An arginine projects from a helix of the target, UPF0102 protein DDY38_10335 from a Bacillota bacterium, and the starting nanobody meets it with a salt bridge, a hydrogen bond and nonpolar packing. Every structure here, and every gain, loss or tie, is computed rather than measured.

Target: MVAVPCTVAPSGVWSMNKQAVGKKGEEFAMATARAEGYQVIEHNYRCPLGEIDLILQKGDIVVFAEVKTRRGDSFGEAWESVTESKQERIRRVAAWYVRERDLCQCTFRFDVFSIHIERQPCQYRWFKDAF

Starting nanobody: QVQLQESGGGLVQAGGSLRLSCAVSGSISIIYFMDWYRQAPGKQRELVASLDSRGSTAYADSVKGRFTITRDNAKNTVYLQMNSLKPEDTAVYYCHAILRLKGQPRRFSSYWGQGTQVTVSS

Predicted complex (target, then binder):
């Protein structure tokens, strides 16, 4: 179920630095999540333990999502996976967020968005419950 | 079930010391935070000290340099060493944890102890 088209400026994408490419990928992920009925409740959340790219909510489900954005054709399990060290860090930041926002009654999920922004149409994979 | 049991409270003169303990029991997958909160009469409960799963600590400004939070993993117990106590430290102290249970891997859970009274006389 491919939800949301990618918005990419063709001539600007080749010259974009890593930070600018990442922001377009995150905007795409947010639009995709909204199309499936999720509310984006945080974008680039930071706390003393680290950061989370996206935090989404639908009903009592709170989703902590990593967004991976590429310009090339590099799809693959190794590219799309999140290391065990990064997974642990994301879980700790999520626990911090849940405490600070009093969300302990919610069910949580950890997702990965994998996005190729230079493709037309934009290719993506949304790995729900990825870790 | 998860249970948090505090001990070590009491009456102490200003400048004295106390050590609080919180024993944690239950079918726990991981503890993300072990915290001490306190609540003085007529005031809101406040975070005093926090210890995360990697051993990183945080303290309220009012207690920095005087209080130390530590954990004994073998005993599944967290401690709050309170030195140079002041009358304004008088409060009920609560142990608190954010954790995941083995049977509920998709939920964070918050648990509180019953509290232990600390009274610092001038």
């Amino acid at each position: 179920m491919v939800a949301v088209p990618c918005t990419v400026a063709p001539s600007g994408v080749w010259s974009m630095n890593k930070q600018a490419v990442g922001k377009k990928g995150e905007e795409f992920a947010m639009a995709t999540a909204r199309a499936e009925g999720y509310q984006v409740i945080e974008h680039n959340y930071r706390c003393p333990l680290g950061e989370i790219d996206l935090i989404l909510q639908k009903g009592d489900i709170v989703v902590f999502a990593e967004v991976k954005t590429r310009r090339g054709d590099s799809f693959g399990e190794a590219w799309e996976s999140v290391t065990e060290s990064k997974q642990e860090r994301i879980r700790r930041v999520a626990a911090w967020y849940v405490r600070e926002r009093d969300l302990c009654q919610c069910t949580f999920r950890f997702d990965v968005f994998s996005i190729h922004i230079e493709r037309q149409p934009c290719q993506y994979r949304w790995f729900k419950d990825a870790f | 079930q998860v249970q948090l049991q505090e001990s070590g409270g009491g009456l102490v003169q200003a400048g004295g010391s106390l050590r609080l303990s919180c024993a944690v029991s239950g079918s726990i997958s991981i503890i993300y935070f072990m915290d001490w909160y306190r609540q003085a009469p007529g005031k809101q409960r406040e975070l005093v000290a926090s210890l995360d799963s990697r051993g990183s600590t945080a303290y309220a400004d009012s207690v920095k340099g005087r209080f130390t939070i530590t954990r004994d993993n073998a005993k599944n117990t967290v401690y709050l060493q309170m030195n140079s106590l002041k009358p304004e430290d008088t409060a009920v102290y609560y142990c608190h944890a954010i954790l995941r249970l083995k049977g509920q891997p998709r939920r964070f859970s918050s648990y509180w102890g019953q509290g232990t009274q600390v009274t610092v006389s001038s």

That arginine is target Arg99. Numbering runs sequentially along each chain, not by an antibody scheme.

## Step 1: position 30

Does p.Ile30Arg undermine what the starting design does well? No, it is predicted to build on it.

In the binder's CDR1 loop, Ile30 has no lasting contact, whereas the longer, positive arginine forms a salt bridge with target Glu88. That pairing likely explains the gain, and this design becomes the current lead.

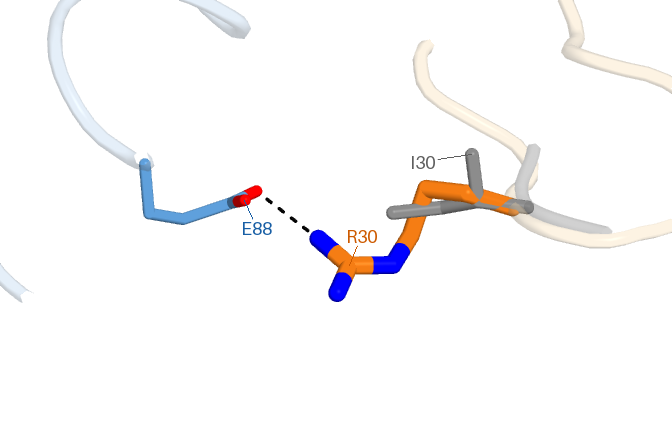
The p.Ile30Arg swap beside target Glu88, with the old side chain gray, the new one orange and target residues blue. Dashes in these pictures mark polar contacts in a single prediction; some don't hold up in repeat predictions, and the text doesn't count them.

## Step 2: position 100

Is binding impaired by p.Arg100Leu? No, it is predicted to be preserved.

In CDR3, Arg100 sits near the similarly charged target Arg91. Leucine removes that pairing and rests against target Phe108, but the binder's own Phe108 loses contact with target Phe110. These effects may cancel, and the swap is not kept.

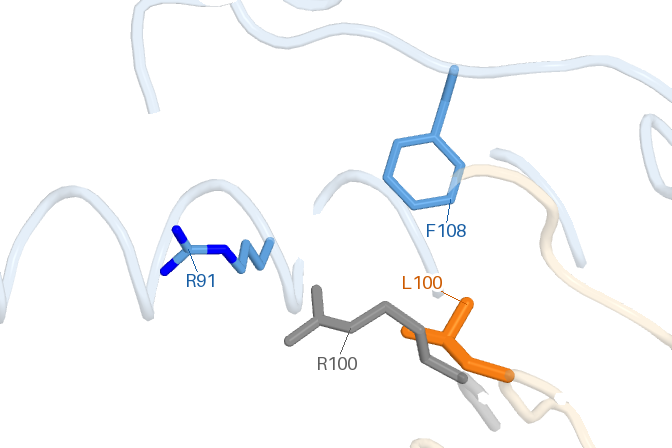
The p.Arg100Leu swap with target Arg91 and Phe108.

## Step 3: position 98

What is the expected binding outcome of p.Ile98Phe? Probably improved binding.

Ile98 in CDR3 leans only on target Arg99, while the larger ring also reaches Ala95, Val98 and Cys104. This broader packing apparently outweighs two lost contacts: binder Phe108 with target Phe110, and binder Ser110 with target Cys104. Phe98 joins Arg30 in the current lead.

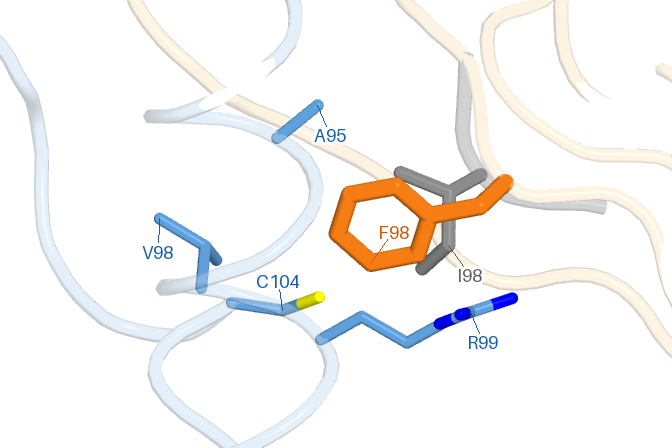
The p.Ile98Phe swap with target Ala95, Val98, Arg99 and Cys104.

## Step 4: position 33

Is p.Phe33Glu a gain-of-affinity swap? No, it sharply reduces predicted affinity.

Phe33 in CDR1 lies against target Leu49, Ala95, Trp96 and Arg99. With glutamate, the binder cannot be placed reliably. Despite the nearby arginine, this largely nonpolar patch probably cannot repay the cost of burying a charge. Phe33 stays.

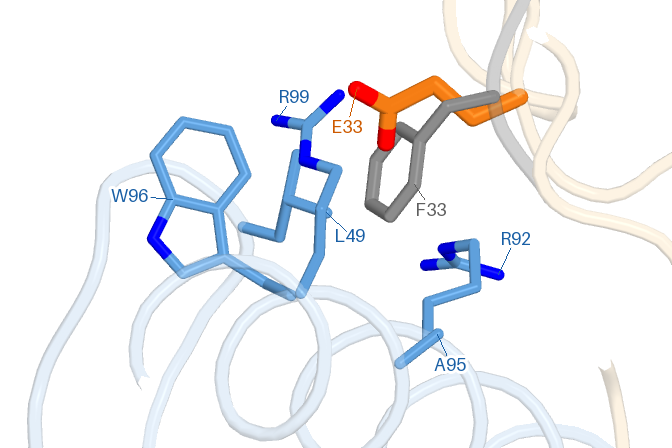
The p.Phe33Glu variant laid onto the earlier design's pose, with target Leu49, Arg92, Ala95, Trp96 and Arg99.

## Step 5: positions 32 and 53

Does p.Tyr32Leu/p.Ser53Arg undermine what the current lead does well? Yes, predicted binding weakens.

Tyr32 in CDR1 covers target Arg91, Arg92 and Ala95, but leucine only grazes Ala95. In CDR2, Ser53 brushes target Arg92, while arginine finds no stable partner.

Elsewhere, binder Asp35 gains packing against target Arg99, as do binder Leu47 and Ser50 against target Trp96, and binder Arg100 parts from target Arg91. However, the salt bridge to target Glu88 breaks, and binder Phe108 leaves target Ala94. Neither swap can be blamed alone, and both are dropped.

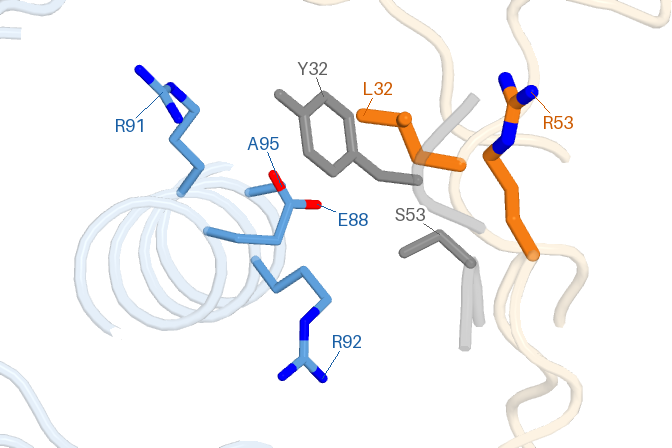
The p.Tyr32Leu/p.Ser53Arg swaps with target Glu88, Arg91, Arg92 and Ala95.

## Step 6: position 32

Is binding impaired by p.Tyr32Gly? Yes, the prediction is severe impairment.

Glycine has no side chain to replace the ring's packing against target Arg91, Arg92 and Ala95, and binder Phe108 again loses target Ala94. Binder Asp52 gains a salt bridge to target Arg92 and binder His96 meets target Arg99, but these apparently cannot compensate. Tyr32 stays.

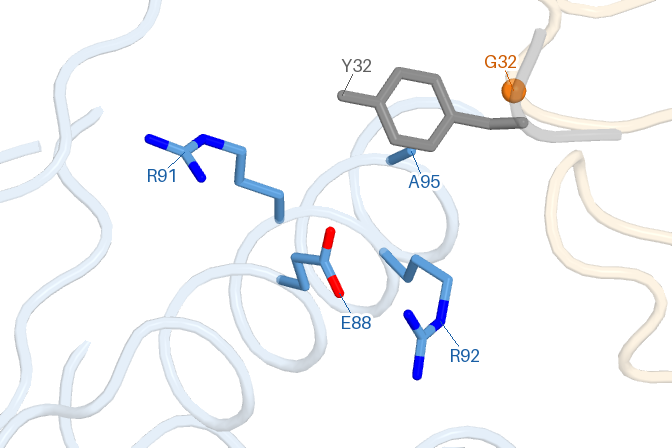
The p.Tyr32Gly swap with target Glu88, Arg91, Arg92 and Ala95.

## Step 7: position 54

What is the expected binding outcome of p.Arg54Gln? Probably unchanged binding.

Arg54 in CDR2 lies against target Arg92, positive beside positive. Neutral glutamine keeps the contact without the like charge, so the tie suggests that repulsion costs little here. The current lead stands.

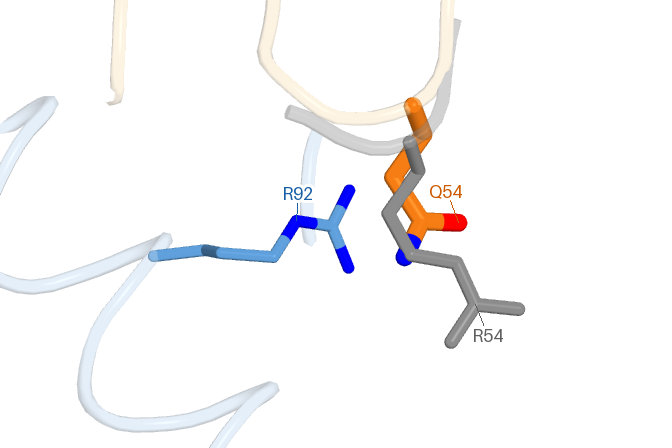
The p.Arg54Gln swap with target Arg92.

## Step 8: position 100

Is p.Arg100Asp a gain-of-affinity swap? No, it reduces computed affinity.

In the current lead, Arg100 touches target Phe108 while remaining near target Arg91. Aspartate might seem a natural partner for Arg91, yet it holds no steady contact. It is probably too short and polar to cover target Phe108, as arginine and leucine can. The swap is discarded.

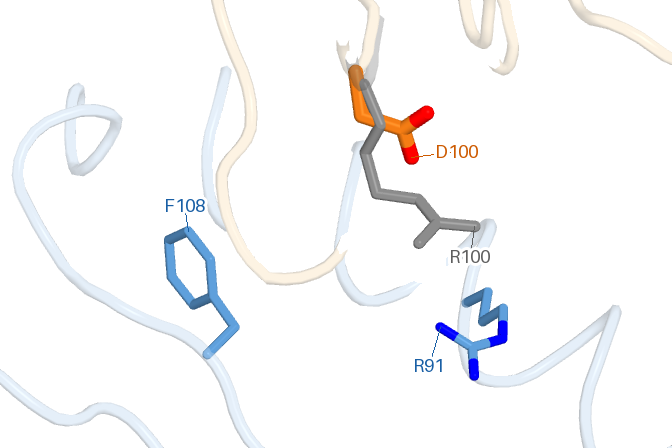
The p.Arg100Asp swap with target Arg91 and Phe108.

## Step 9: position 98

Does p.Phe98Leu undermine the current lead? No, it keeps pace in predicted binding.

Leucine retains target Ala95 and Arg99 but gives up Val98 and Cys104, while binder His96 gains contact with target Arg99. An aromatic ring thus seems optional, although the earlier isoleucine suggests that shape matters among nonpolar side chains. Phe98 is retained.

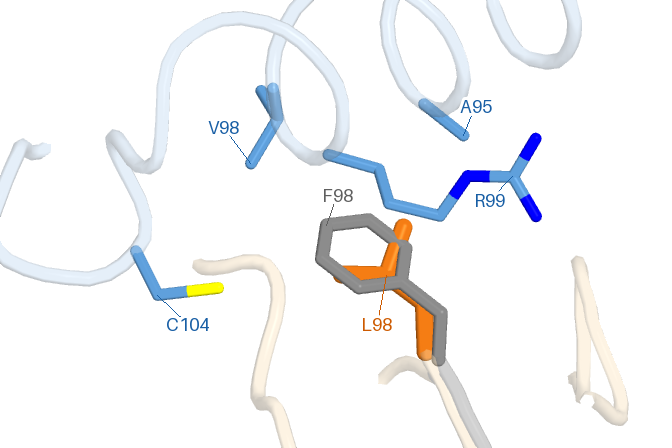
The p.Phe98Leu swap with target Ala95, Val98, Arg99 and Cys104.

## Step 10: position 54

Is binding impaired by p.Arg54Asp? No, modelled binding is preserved.

Aspartate still rests on target Arg92 and turns a like-charge pairing into a salt bridge. The contacts do not explain why this brings no gain; perhaps water competes for both charges. Arg54 remains.

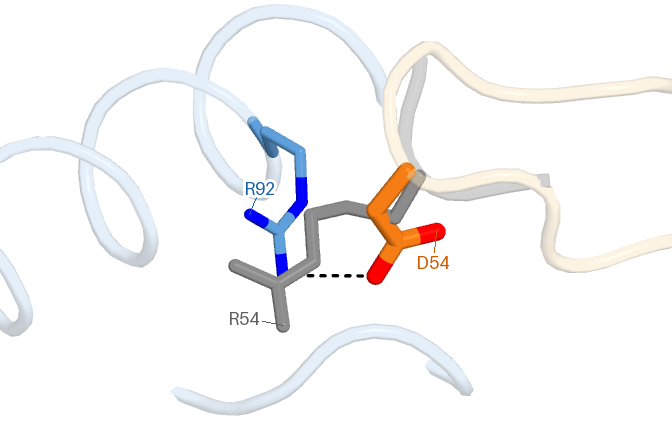
The p.Arg54Asp swap with target Arg92.

## Step 11: position 54

What is the expected binding outcome of p.Arg54Val? Probably little change.

Valine sheds the charge and maintains contact with target Arg92. Positive, negative, polar and nonpolar side chains all fare alike, suggesting a tolerant position. The swap is not carried forward.

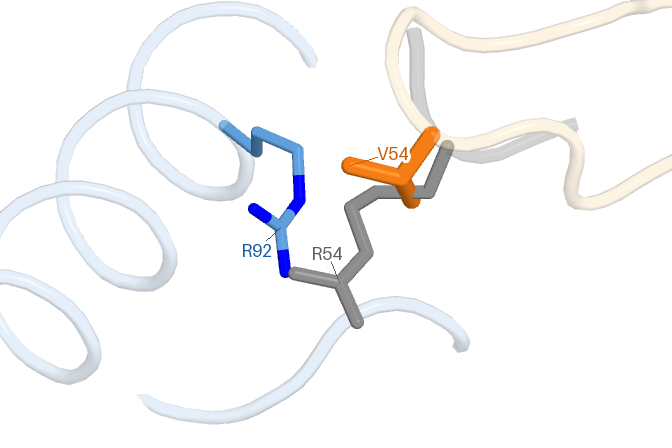
The p.Arg54Val swap with target Arg92.

## Step 12: positions 53 and 54

Is p.Ser53Asn/p.Arg54Val a gain-of-affinity pair? No, predicted affinity is about the same.

Asparagine settles against target Arg92, which serine only brushes, and valine again keeps its contact there. Extra CDR2 packing on this arginine seems to add little, and neither swap is kept.

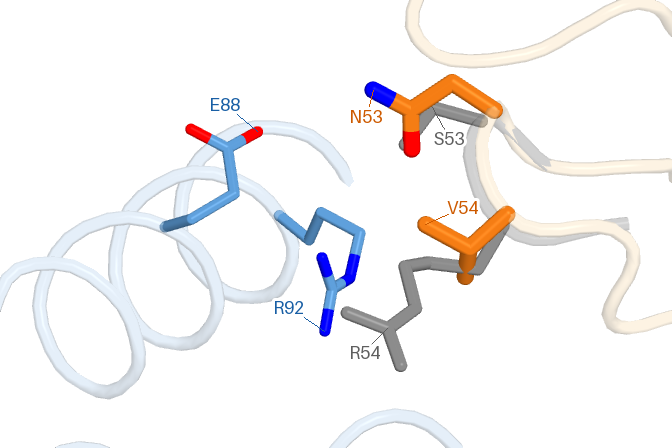
The p.Ser53Asn/p.Arg54Val swaps with target Glu88 and Arg92.

## Step 13: position 50

Does p.Ser50Lys undermine what the current lead does well? Yes, it is predicted to weaken binding.

The small Ser50 in CDR2 lightly touches target Arg99. Lysine brings a positive charge close to that arginine, so repulsion, perhaps with crowding, is the likely cause. Ser50 stays.

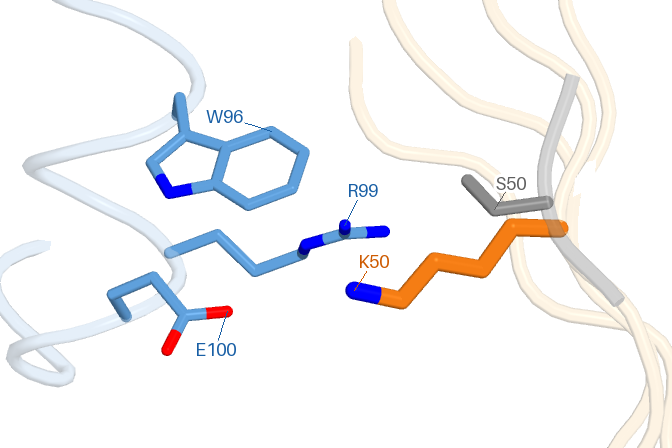
The p.Ser50Lys swap with target Trp96, Arg99 and Glu100.

## Step 14: position 98

Is binding impaired by p.Phe98Asp? Yes, predicted binding falls steeply.

The ring spanning target Ala95, Val98, Arg99 and Cys104 is gone, and no dependable binding arrangement emerges. Since leucine is tolerated, the likely problem is a short, charged group facing a surface suited to nonpolar cover. The current lead keeps Phe98.

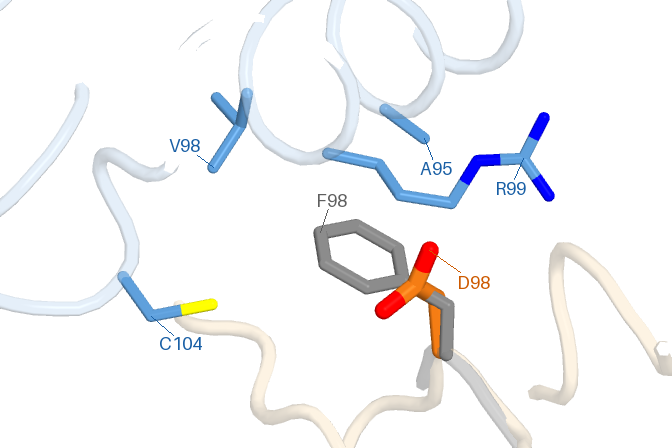
The p.Phe98Asp variant laid onto the earlier design's pose, with target Ala95, Val98, Arg99 and Cys104.

## Step 15: positions 34 and 100

What is the expected binding outcome of p.Met34Leu/p.Arg100Ile? Probably improved binding.

Isoleucine keeps the contact with target Phe108 and removes the like charge near target Arg91. At CDR1 position 34, neither methionine nor leucine steadily touches the target, though an indirect effect is possible. Neither swap is tested alone, so the credit belongs to the pair, and both enter the current lead.

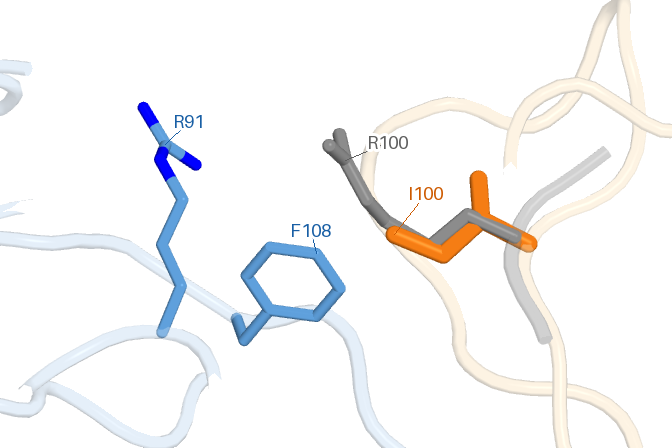
The p.Arg100Ile swap with target Arg91 and Phe108.

## The design and its interface

The best design overall carries p.Ile30Arg/p.Met34Leu/p.Ile98Phe/p.Arg100Ile. It is predicted to bind far better than the start, with a confidently modelled interface.

Final nanobody: QVQLQESGGGLVQAGGSLRLSCAVSGSISRIYFLDWYRQAPGKQRELVASLDSRGSTAYADSVKGRFTITRDNAKNTVYLQMNSLKPEDTAVYYCHAFLILKGQPRRFSSYWGQGTQVTVSS

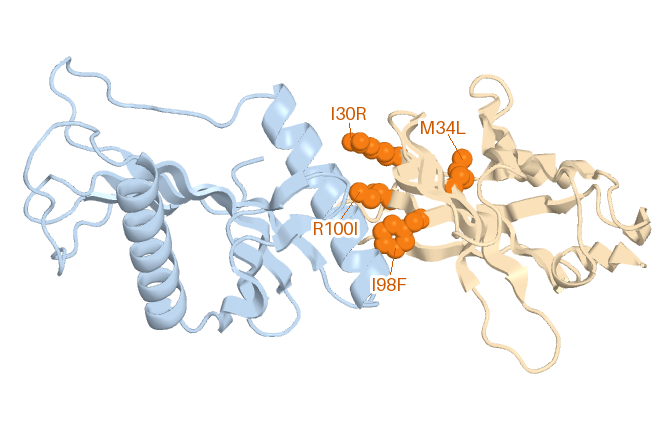
The whole final complex, with the target pale blue, the binder pale orange and side chains that differ from the start as orange spheres.

The predictions favor broad cover of the target's helical surface around Ala95: tyrosine at binder position 32, phenylalanine at 33, and phenylalanine or leucine at 98. They also favor binder Arg30 opposite target Glu88, and binder Ile100, together with Leu34, with the isoleucine against target Phe108.

Other contacts are modelled but untested by swaps. Binder Asp35 and Asp52 form salt bridges with target Arg99 and Arg92, respectively, and binder Phe108 covers target Ala94, Ala95, Val98 and Phe108. Binder Arg106 pairs with target Asp129 and bonds backbone to backbone with target Phe108, while binder Arg107 hydrogen-bonds to the backbone of target Gln105.

Binder position 54 accepts varied chemistry, whereas 50 seems to suit a small serine, which hydrogen-bonds to target Arg99 in the final design. The predictions favor avoiding lysine at binder position 50, glycine at 32, and acidic side chains at 33, 98 or 100, even with a target arginine close by.